The binder covered a largely acidic patch on a DUF4325 domain-containing protein from Vibrio. Loops and short helical stretches formed this surface, setting aspartates and glutamates among exposed tyrosines and a pair of serines.

Target sequence: MDTLLLGGFMTDVKVLTVSEYTTEPYGRYIDDGDGNGEEYRTDYIMPILKKGHNLIIKLDGVEDEYGSSFVVEAFANLIRKENMTYDEVKQRITFISDHQDWLDEIEYYLTEAKNDIHKRILMHG

The starting design, a helical minibinder of 71 residues: MEELKREYRRLVADPDATDEQFKDLAKRIDRGIPGADLSRPEHAIFVQMIRVARKRGREARRAREAREGGQ

The predicted pose of the binder on its target:
């Protein structure tokens, strides 16, 4: 407990700005080409989280808006594919945007991923 | 999804297509992908269609705004 309060693995906050990776966040898989959520999750987000840092993700600056495929793969699949709980995602990552509808969409897909995992647990009893 | 491919081809070929038509098309394709059982190459094709529709929508928007701002 004192390590957490003294800034062990919860003190540093790192910032990612999605528009520095891509201004066209429409793809899901690496096979879809540049601006895909798989690459963003695995190469940008997860290395920071694995070091124990908290993360601010700035969403503004893209050309139009986010594709749902990008949002699902980059963010919601932290829960489905990176063994994070919904609560851990909410504790470790802060999404920043002037676009409330983008924040609402992310929340929707995070909740959907939470529910998917919950259903799998119930199926196993 | 074949219906969306037809609409895409029609809209891309239409010199009078509006920014709102391209925006709506891109959104409908994007929302249709999760419900379709797509192979990775098929998925990539639809993502490319989204990419083109978004670019064409931006071009149409900029052209409309230039006409309105130049009045």
């Amino acid at each position: 407990m004192d390590t957490l309060l003294l800034g062990g693995f919860m003190t540093d906050v790192k910032v990612l700005t999605v528009s520095e990776y891509t201004t066209e966040p429409y793809g899901r898989y690496i096979d879809d080409g540049d601006g895909n959520g798989e690459e963003y999750r695995t190469d940008y987000i997860m290395p920071i989280l694995k070091k124990g840092h908290n993360l601010i993700i700035k969403l503004d600056g893209v050309e139009d808006e986010y594709g749902s495929s990008f949002v699902v793969e980059a963010f919601a699949n932290l829960i489905r594919k990176e063994n994070m709980t919904y609560d851990e995602v909410k504790q470790r990552i802060t999404f920043i945007s002037d676009h409330q509808d983008w924040l609402d969409e992310i929340e929707y897909y995070l909740t959907e991923a939470k529910n998917d995992i919950h259903k799998r647990i119930l199926m196993h009893g | 999804m074949e219906e969306l491919k037809r609409e895409y081809r029609r809209l891309v070929a239409d010199p009078d297509a509006t920014d709102e038509q391209f925006k709506d098309l891109a959104k409908r394709i994007d929302r249709g992908i999760p419900g379709a059982d797509l192979s990775r190459p098929e998925h990539a094709i639809f993502v490319q269609m989204i990419r083109v529709a978004r670019k064409r929508g931006r071009e149409a928007r900029r052209a409309r705004e230039a006409r309105e701002g130049g009045q």

Every structure here, and every gain, loss or tie in binding, was estimated by computation rather than measured. All mutations were made in the binder, each trial starting from the best design so far, the incumbent.

Trial 1 combined His43Arg and Ala44Lys on helix 3. His43 had rested against target Tyr29 and hydrogen-bonded to target Asp32, which also bonded to the backbone of Ala44. The variant was predicted to bind far worse. Arg43 kept the tyrosine contact and formed a salt bridge with Asp32, but Lys44 only grazed the target and the backbone bond disappeared. The larger side chains may have prevented a close approach, although neither was tested alone.

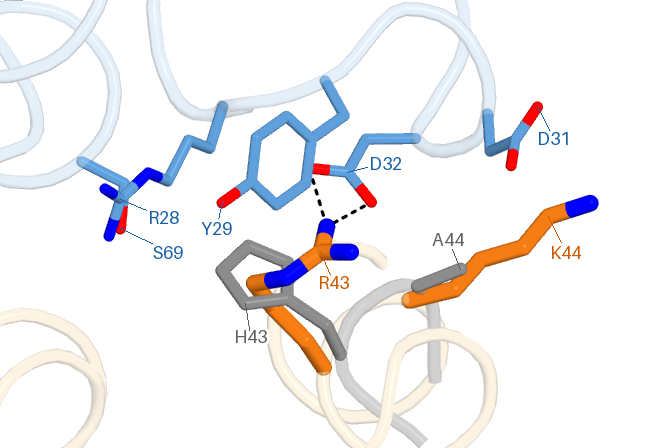
His43Arg and Ala44Lys near target Tyr29, Asp31 and Asp32, with old side chains gray, new ones orange and target residues blue. These views use one predicted model apiece and draw its polar contacts as dashes; the text goes by what most predictions agree on, which may be fewer bonds.

Trial 2 made Lys27Arg on helix 2, where the lysine just brushed target Glu65. Predicted binding was better, and this became the incumbent. Arg27 formed a salt bridge with Glu65, probably helped in this setting by its longer reach, while binder Arg62 lost its bridge to target Glu63.

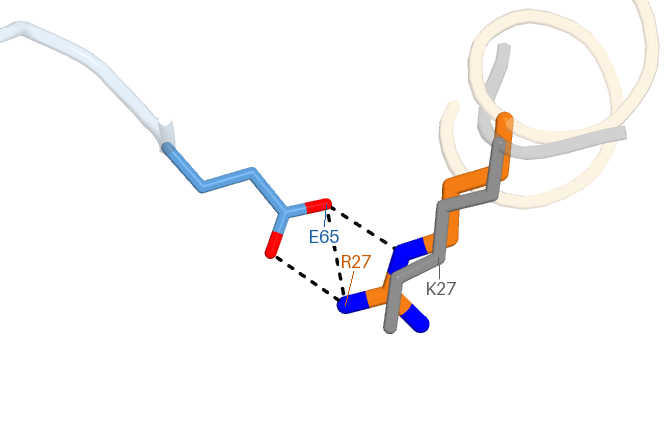
Lys27Arg beside target Glu65.

Trial 3 paired Arg58His with Arg62Asn. Arg58 had formed salt bridges with target Glu24, Glu63 and Asp64, whereas Arg62 now had no stable partner. The pair was predicted to bind worse. His58 lay against Glu63 and hydrogen-bonded to Asp64, but the bridges were gone, and Asn62 stayed free. A shorter, mostly neutral histidine was presumably a poor match for that acidic cluster.

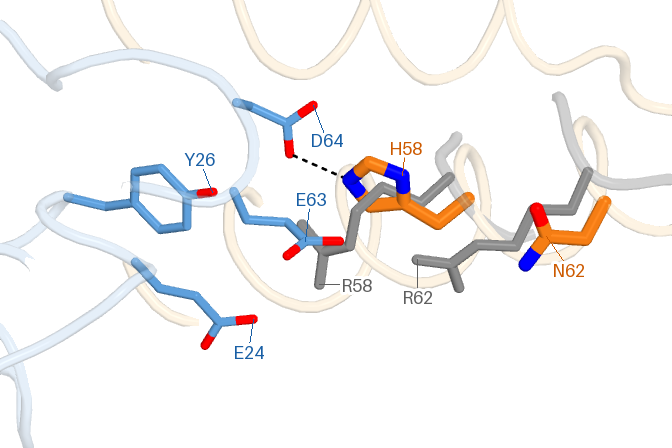
Arg58His and Arg62Asn with target Glu24, Tyr26, Glu63 and Asp64.

In trial 4, Asp16Asn neutralized a binder loop residue that had no lasting contact with the target. Predicted binding was essentially unchanged, so the incumbent stayed. Asn16 was equally unengaged, which suggested that this charge mattered little.

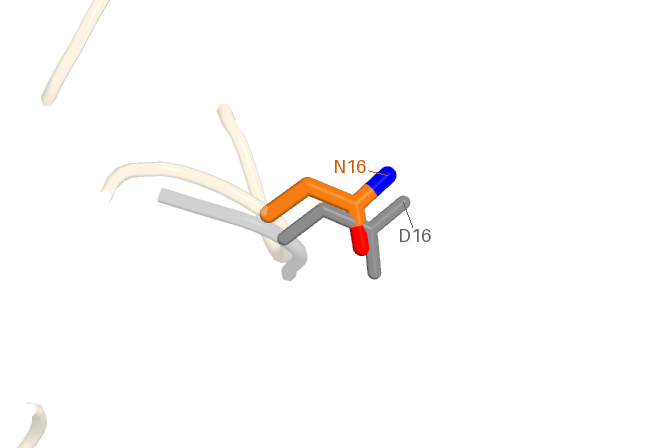
Asp16Asn, with no target residue near enough to draw.

Trial 5 tested Arg40Tyr, replacing a side chain that lay against target Tyr29 and paired with target Asp31. This design was predicted to bind much worse. Tyr40 found no stable contact, and binder Ala44 lost its bond to target Asp32. New contacts elsewhere, including one from the backbone of binder Gly35 to target Arg28, hinted that the binder had shifted without its charged anchor.

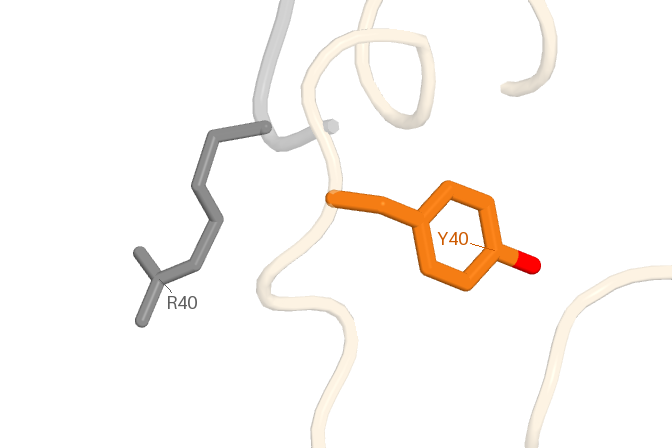
Arg40Tyr, with the old binder laid onto the new pose and no target residue within drawing range.

Trial 6 joined Asp16Asn to Met49Phe, at positions that made no steady contact with the target. Binding was predicted to be far worse. Neither new residue engaged the target, though binder Val47 and Arg54 lost some packing and binder Arg40 gained a bridge to target Glu38. Since Asp16Asn alone had been neutral, suspicion fell on the phenylalanine, but the contacts did not explain so large a loss.

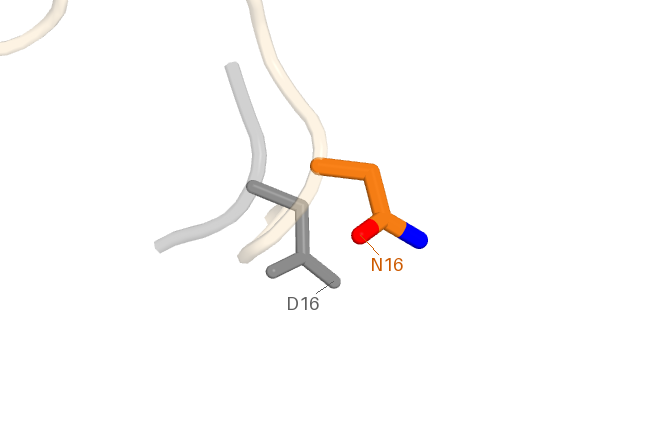
Asp16Asn, with the old binder superposed on the new pose and no target residue nearby.

Trial 7 introduced Asp30Glu on helix 2. The aspartate had sat against target Gly67 and Ser68, hydrogen-bonding to both the backbone and side chain of the serine. The prediction was for much worse binding. Glu30 still bonded to the Ser68 backbone and also reached target Ser69, but binder Ala44 and Val47 lost contacts with target Asp32 and Tyr26, respectively. The extra methylene may have nudged helix 3 out of position.

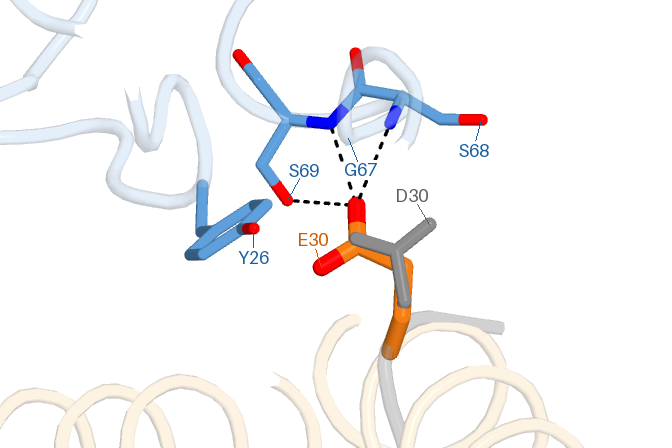
Asp30Glu against target Gly67, Ser68 and Ser69.

Trial 8 shortened the same serine-binding residue with Asp30Ser. It too was predicted to bind far worse, and the binder could not be placed reliably. Together, these replacements suggested that the site needed a carboxylate held at aspartate's length.

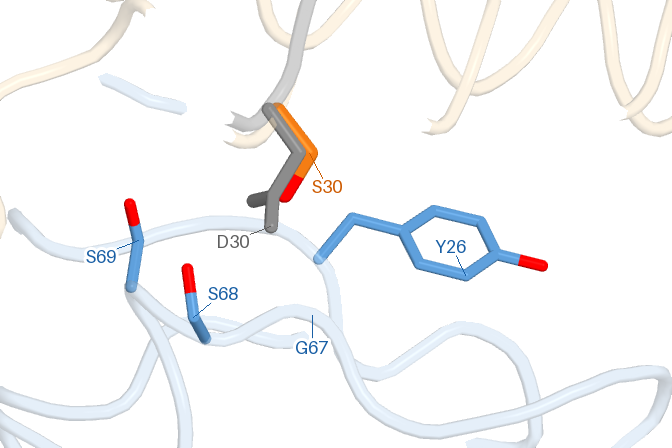
Asp30Ser laid onto the earlier design's pose, near target Gly67, Ser68 and Ser69.

In trial 9, Arg51Lys replaced an arginine that touched target Tyr26 and hydrogen-bonded to the backbone of target Asp32 and Asp34. The variant was predicted to bind about as well and was not adopted. Lys51 gave up the tyrosine contact but kept the backbone bonds, so another long, positive donor apparently sufficed.

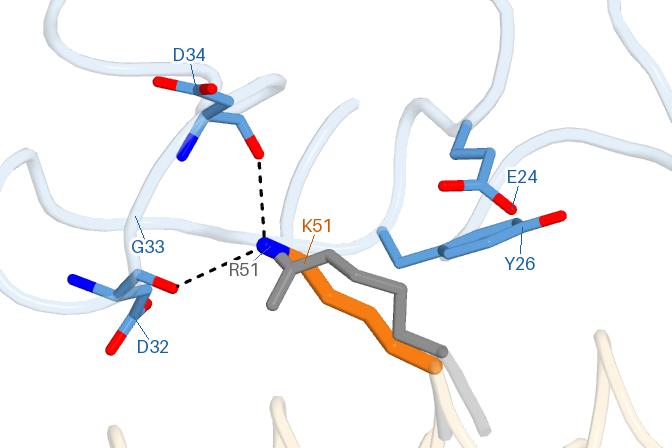
Arg51Lys with target Tyr26, Asp32 and Asp34.

Trial 10 combined Asp30Glu with Ile50Val, altering the residues that met target Ser68 and Tyr26, respectively. Predicted binding was far worse, and no trustworthy arrangement of the complex emerged. Asp30Glu had been costly on its own, so the effect of trimming Ile50 remained unknown.

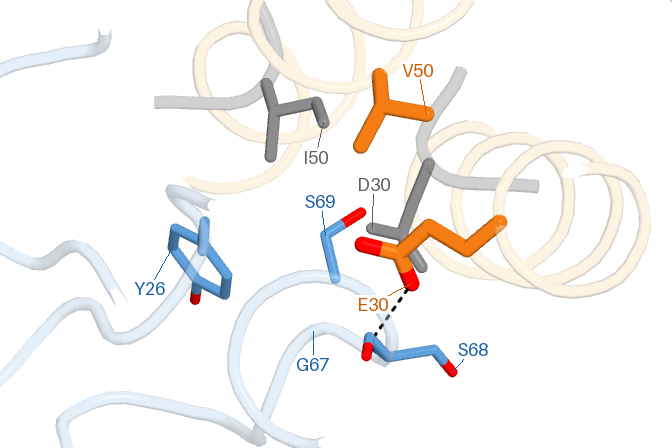
Asp30Glu and Ile50Val with target Tyr26, Gly67, Ser68 and Ser69.

Trial 11 made Arg54Asn. The arginine had stretched across target Tyr26, Asp64 and Glu65, forming a salt bridge with the glutamate. This variant was predicted to bind much worse, and its position on the target was uncertain. Asparagine was probably too short to cover the ring and reach the acid.

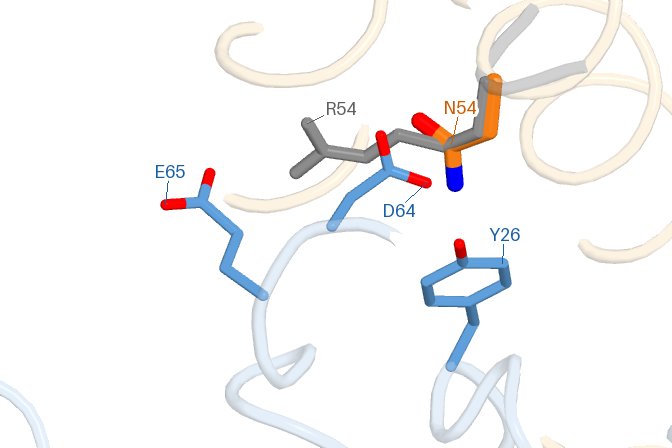
Arg54Asn placed on the earlier design's pose, beside target Tyr26, Asp64 and Glu65.

Trial 12 applied Arg51Val to the residue that bonded to the target backbone at Asp32 and Asp34. Far worse binding was predicted. Val51 merely skimmed target Glu24 and Tyr26, and its side chain could donate no hydrogen bonds. This particular incumbent seemed to depend on those bonds.

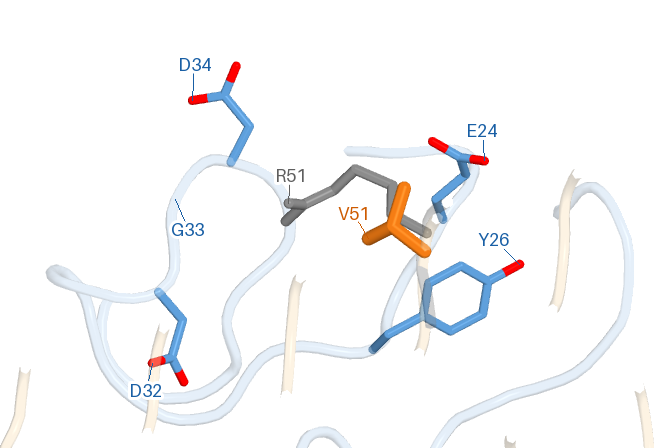
Arg51Val near target Glu24, Tyr26, Asp32 and Asp34.

Trial 13 coupled Asp16Asn, away from the interface, with Arg61Lys, where the arginine lightly touched target Asp64. Predicted binding hardly moved, and the incumbent stood. Neither new residue held a contact, consistent with both positions being peripheral.

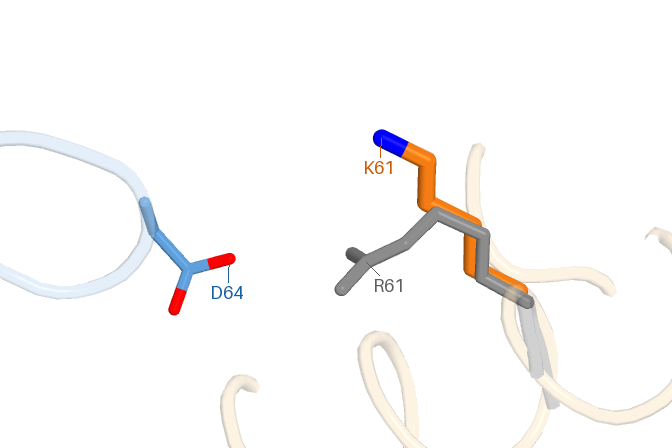
Arg61Lys near target Asp64.

Trial 14 brought in Pro34Met on helix 2 and Lys55Arg on helix 3. Neither original residue had a stable partner on the target. The design was predicted to bind far better and became the incumbent, carrying both mutations alongside Arg27. Met34 settled against target Ser68 and Ser69, and Arg55 formed a salt bridge with target Glu24. Binder Asp30 traded its contacts with target Gly67 and the Ser68 side chain for hydrogen bonds to Ser69, while binder Arg58 gained a bond to target Tyr26. Added packing, the new charge pair and removal of a helical proline could all have helped, but their shares could not be separated.

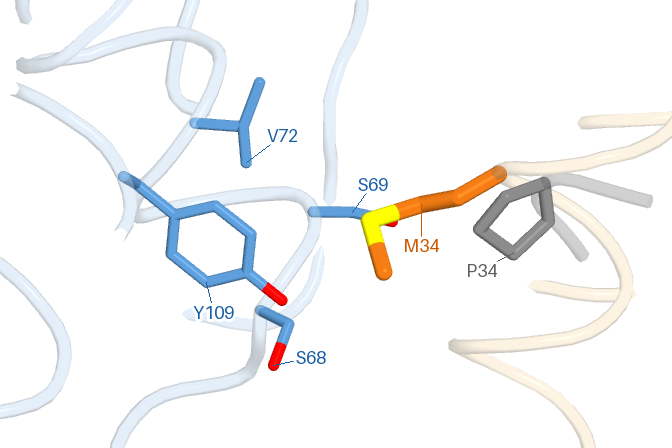
Pro34Met with target Ser68, Ser69, Val72 and Tyr109.

Trial 15 tested Pro41Ala with Arg54Tyr. Pro41 had no persistent contact, while Arg54 lay on target Tyr26 and bridged to target Glu65. The result was a predicted tie in binding, and neither mutation was kept. Ala41 stayed free, but Tyr54 packed against target Tyr26, Asp64 and Glu65 and hydrogen-bonded to the glutamate, and binder Arg61 gained a bridge to Asp64. A large side chain with a polar tip could apparently stand in for arginine.

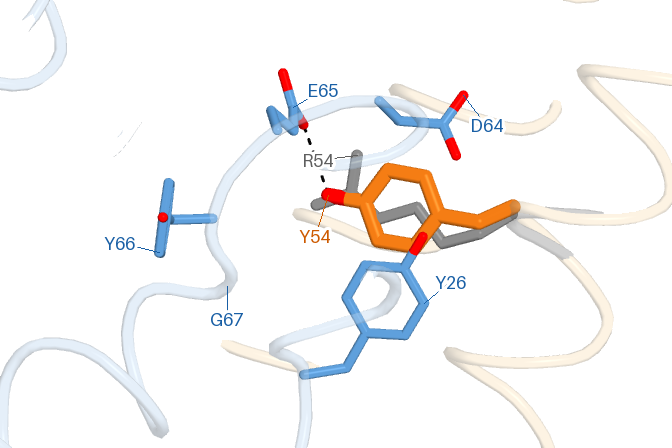
Arg54Tyr among target Tyr26, Asp64 and Glu65.

In trial 16, Arg40Gln and Arg54Ile replaced the arginines paired with target Asp31 and Glu65, respectively. The variant was predicted to bind far worse. Gln40 still touched Asp31, and Ile54 met target Tyr26 and Asp64, but the salt bridges vanished, as did the bond from binder Arg58 to Tyr26. Packing alone seemed insufficient, though either mutation could have dominated.

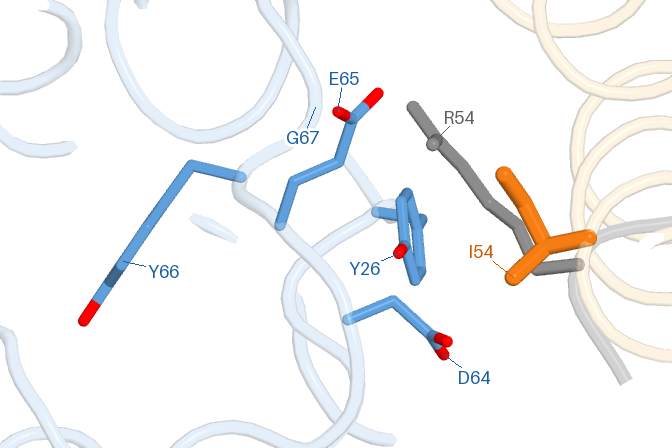
Arg54Ile among target Tyr26, Asp64 and Glu65.

Trial 17 combined Lys23Arg, at a residue that grazed target Glu65, with Arg51Val, at the donor to the backbone of target Asp32 and Asp34. Binding was predicted to be about the same, leaving the incumbent in place. Arg23 still only grazed Glu65, and Val51 again lost the backbone bonds. Perhaps the contacts gained in trial 14 had made those bonds dispensable, although compensation by Arg23 could not be excluded.

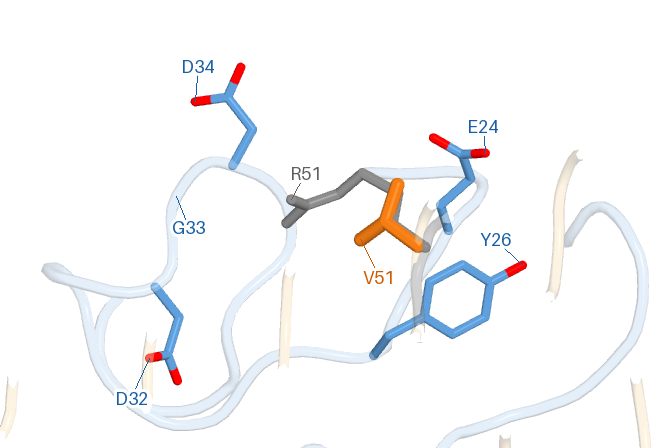
Arg51Val with target Tyr26, Asp32 and Asp34.

Trial 18 made Arg27Lys, restoring the original residue at a position bridged to target Glu65. No appreciable change in binding was predicted, and Arg27 was retained. Lysine now made the bridge as well, which probably explained why arginine's earlier advantage had faded.

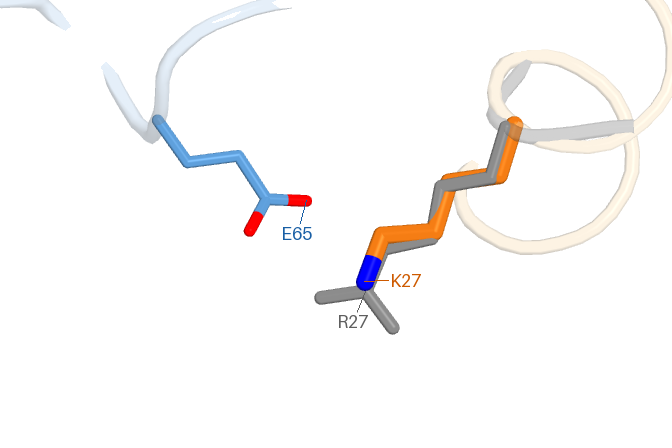
Arg27Lys beside target Glu65.

Trial 19 paired Arg40Met with His43Asn. Both old residues had touched target Tyr29; Arg40 also bridged to target Asp31, while His43 leaned on target Arg28 and bonded to target Asp32. The pair was predicted to bind worse. Both replacements kept Tyr29 and Asn43 preserved the hydrogen bond, but the Asp31 and Arg28 contacts were lost. The missing salt bridge was a plausible cause, in line with the other replacements of Arg40.

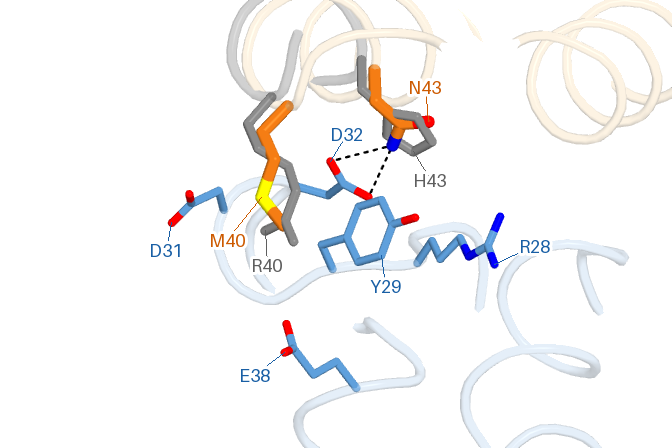
Arg40Met and His43Asn near target Arg28, Tyr29, Asp31 and Asp32.

The best design was therefore that of trial 14, carrying Lys27Arg, Pro34Met and Lys55Arg. It was predicted to bind far better than the start, with a confidently modelled interface.

Final sequence: MEELKREYRRLVADPDATDEQFKDLARRIDRGIMGADLSRPEHAIFVQMIRVARRRGREARRAREAREGGQ

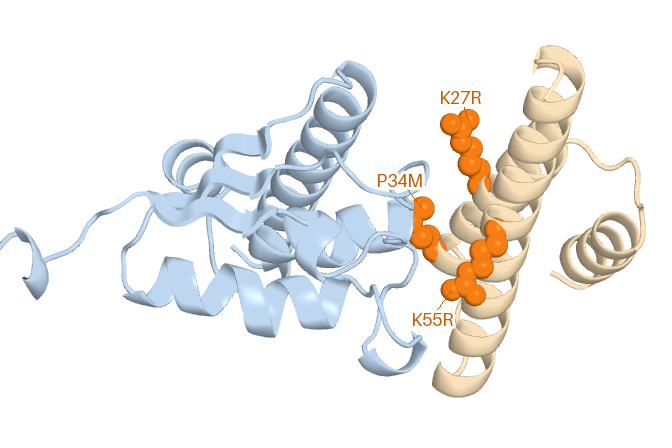
The whole final complex, with the target pale blue, the binder pale orange and side chains that differ from the start as orange spheres.

Overall, the predictions favored long, positive side chains facing the target's acids: binder Arg40 at Asp31, Arg58 at the cluster of Glu24, Glu63 and Asp64, and arginine or lysine at position 27 for Glu65. They also favored binder Met34 against the target serines together with Arg55 at target Glu24. Binder position 54 suited a large side chain, arginine or tyrosine, that could cover target Tyr26 and bond to Glu65. A long donor at position 51 mattered in the earlier design but seemed less necessary later.

Elsewhere the predictions favored keeping a close fit, with binder Asp30 at the target serines and His43 and Ala44 beside target Tyr29 and Asp32, while binder Val47 and Ile50 supplied nonpolar packing near target Gly27 and Tyr26. They argued against resizing Asp30, shortening position 54, removing the charge at 40 or 58, and adding bulk at 43 and 44 together or, probably, at 49.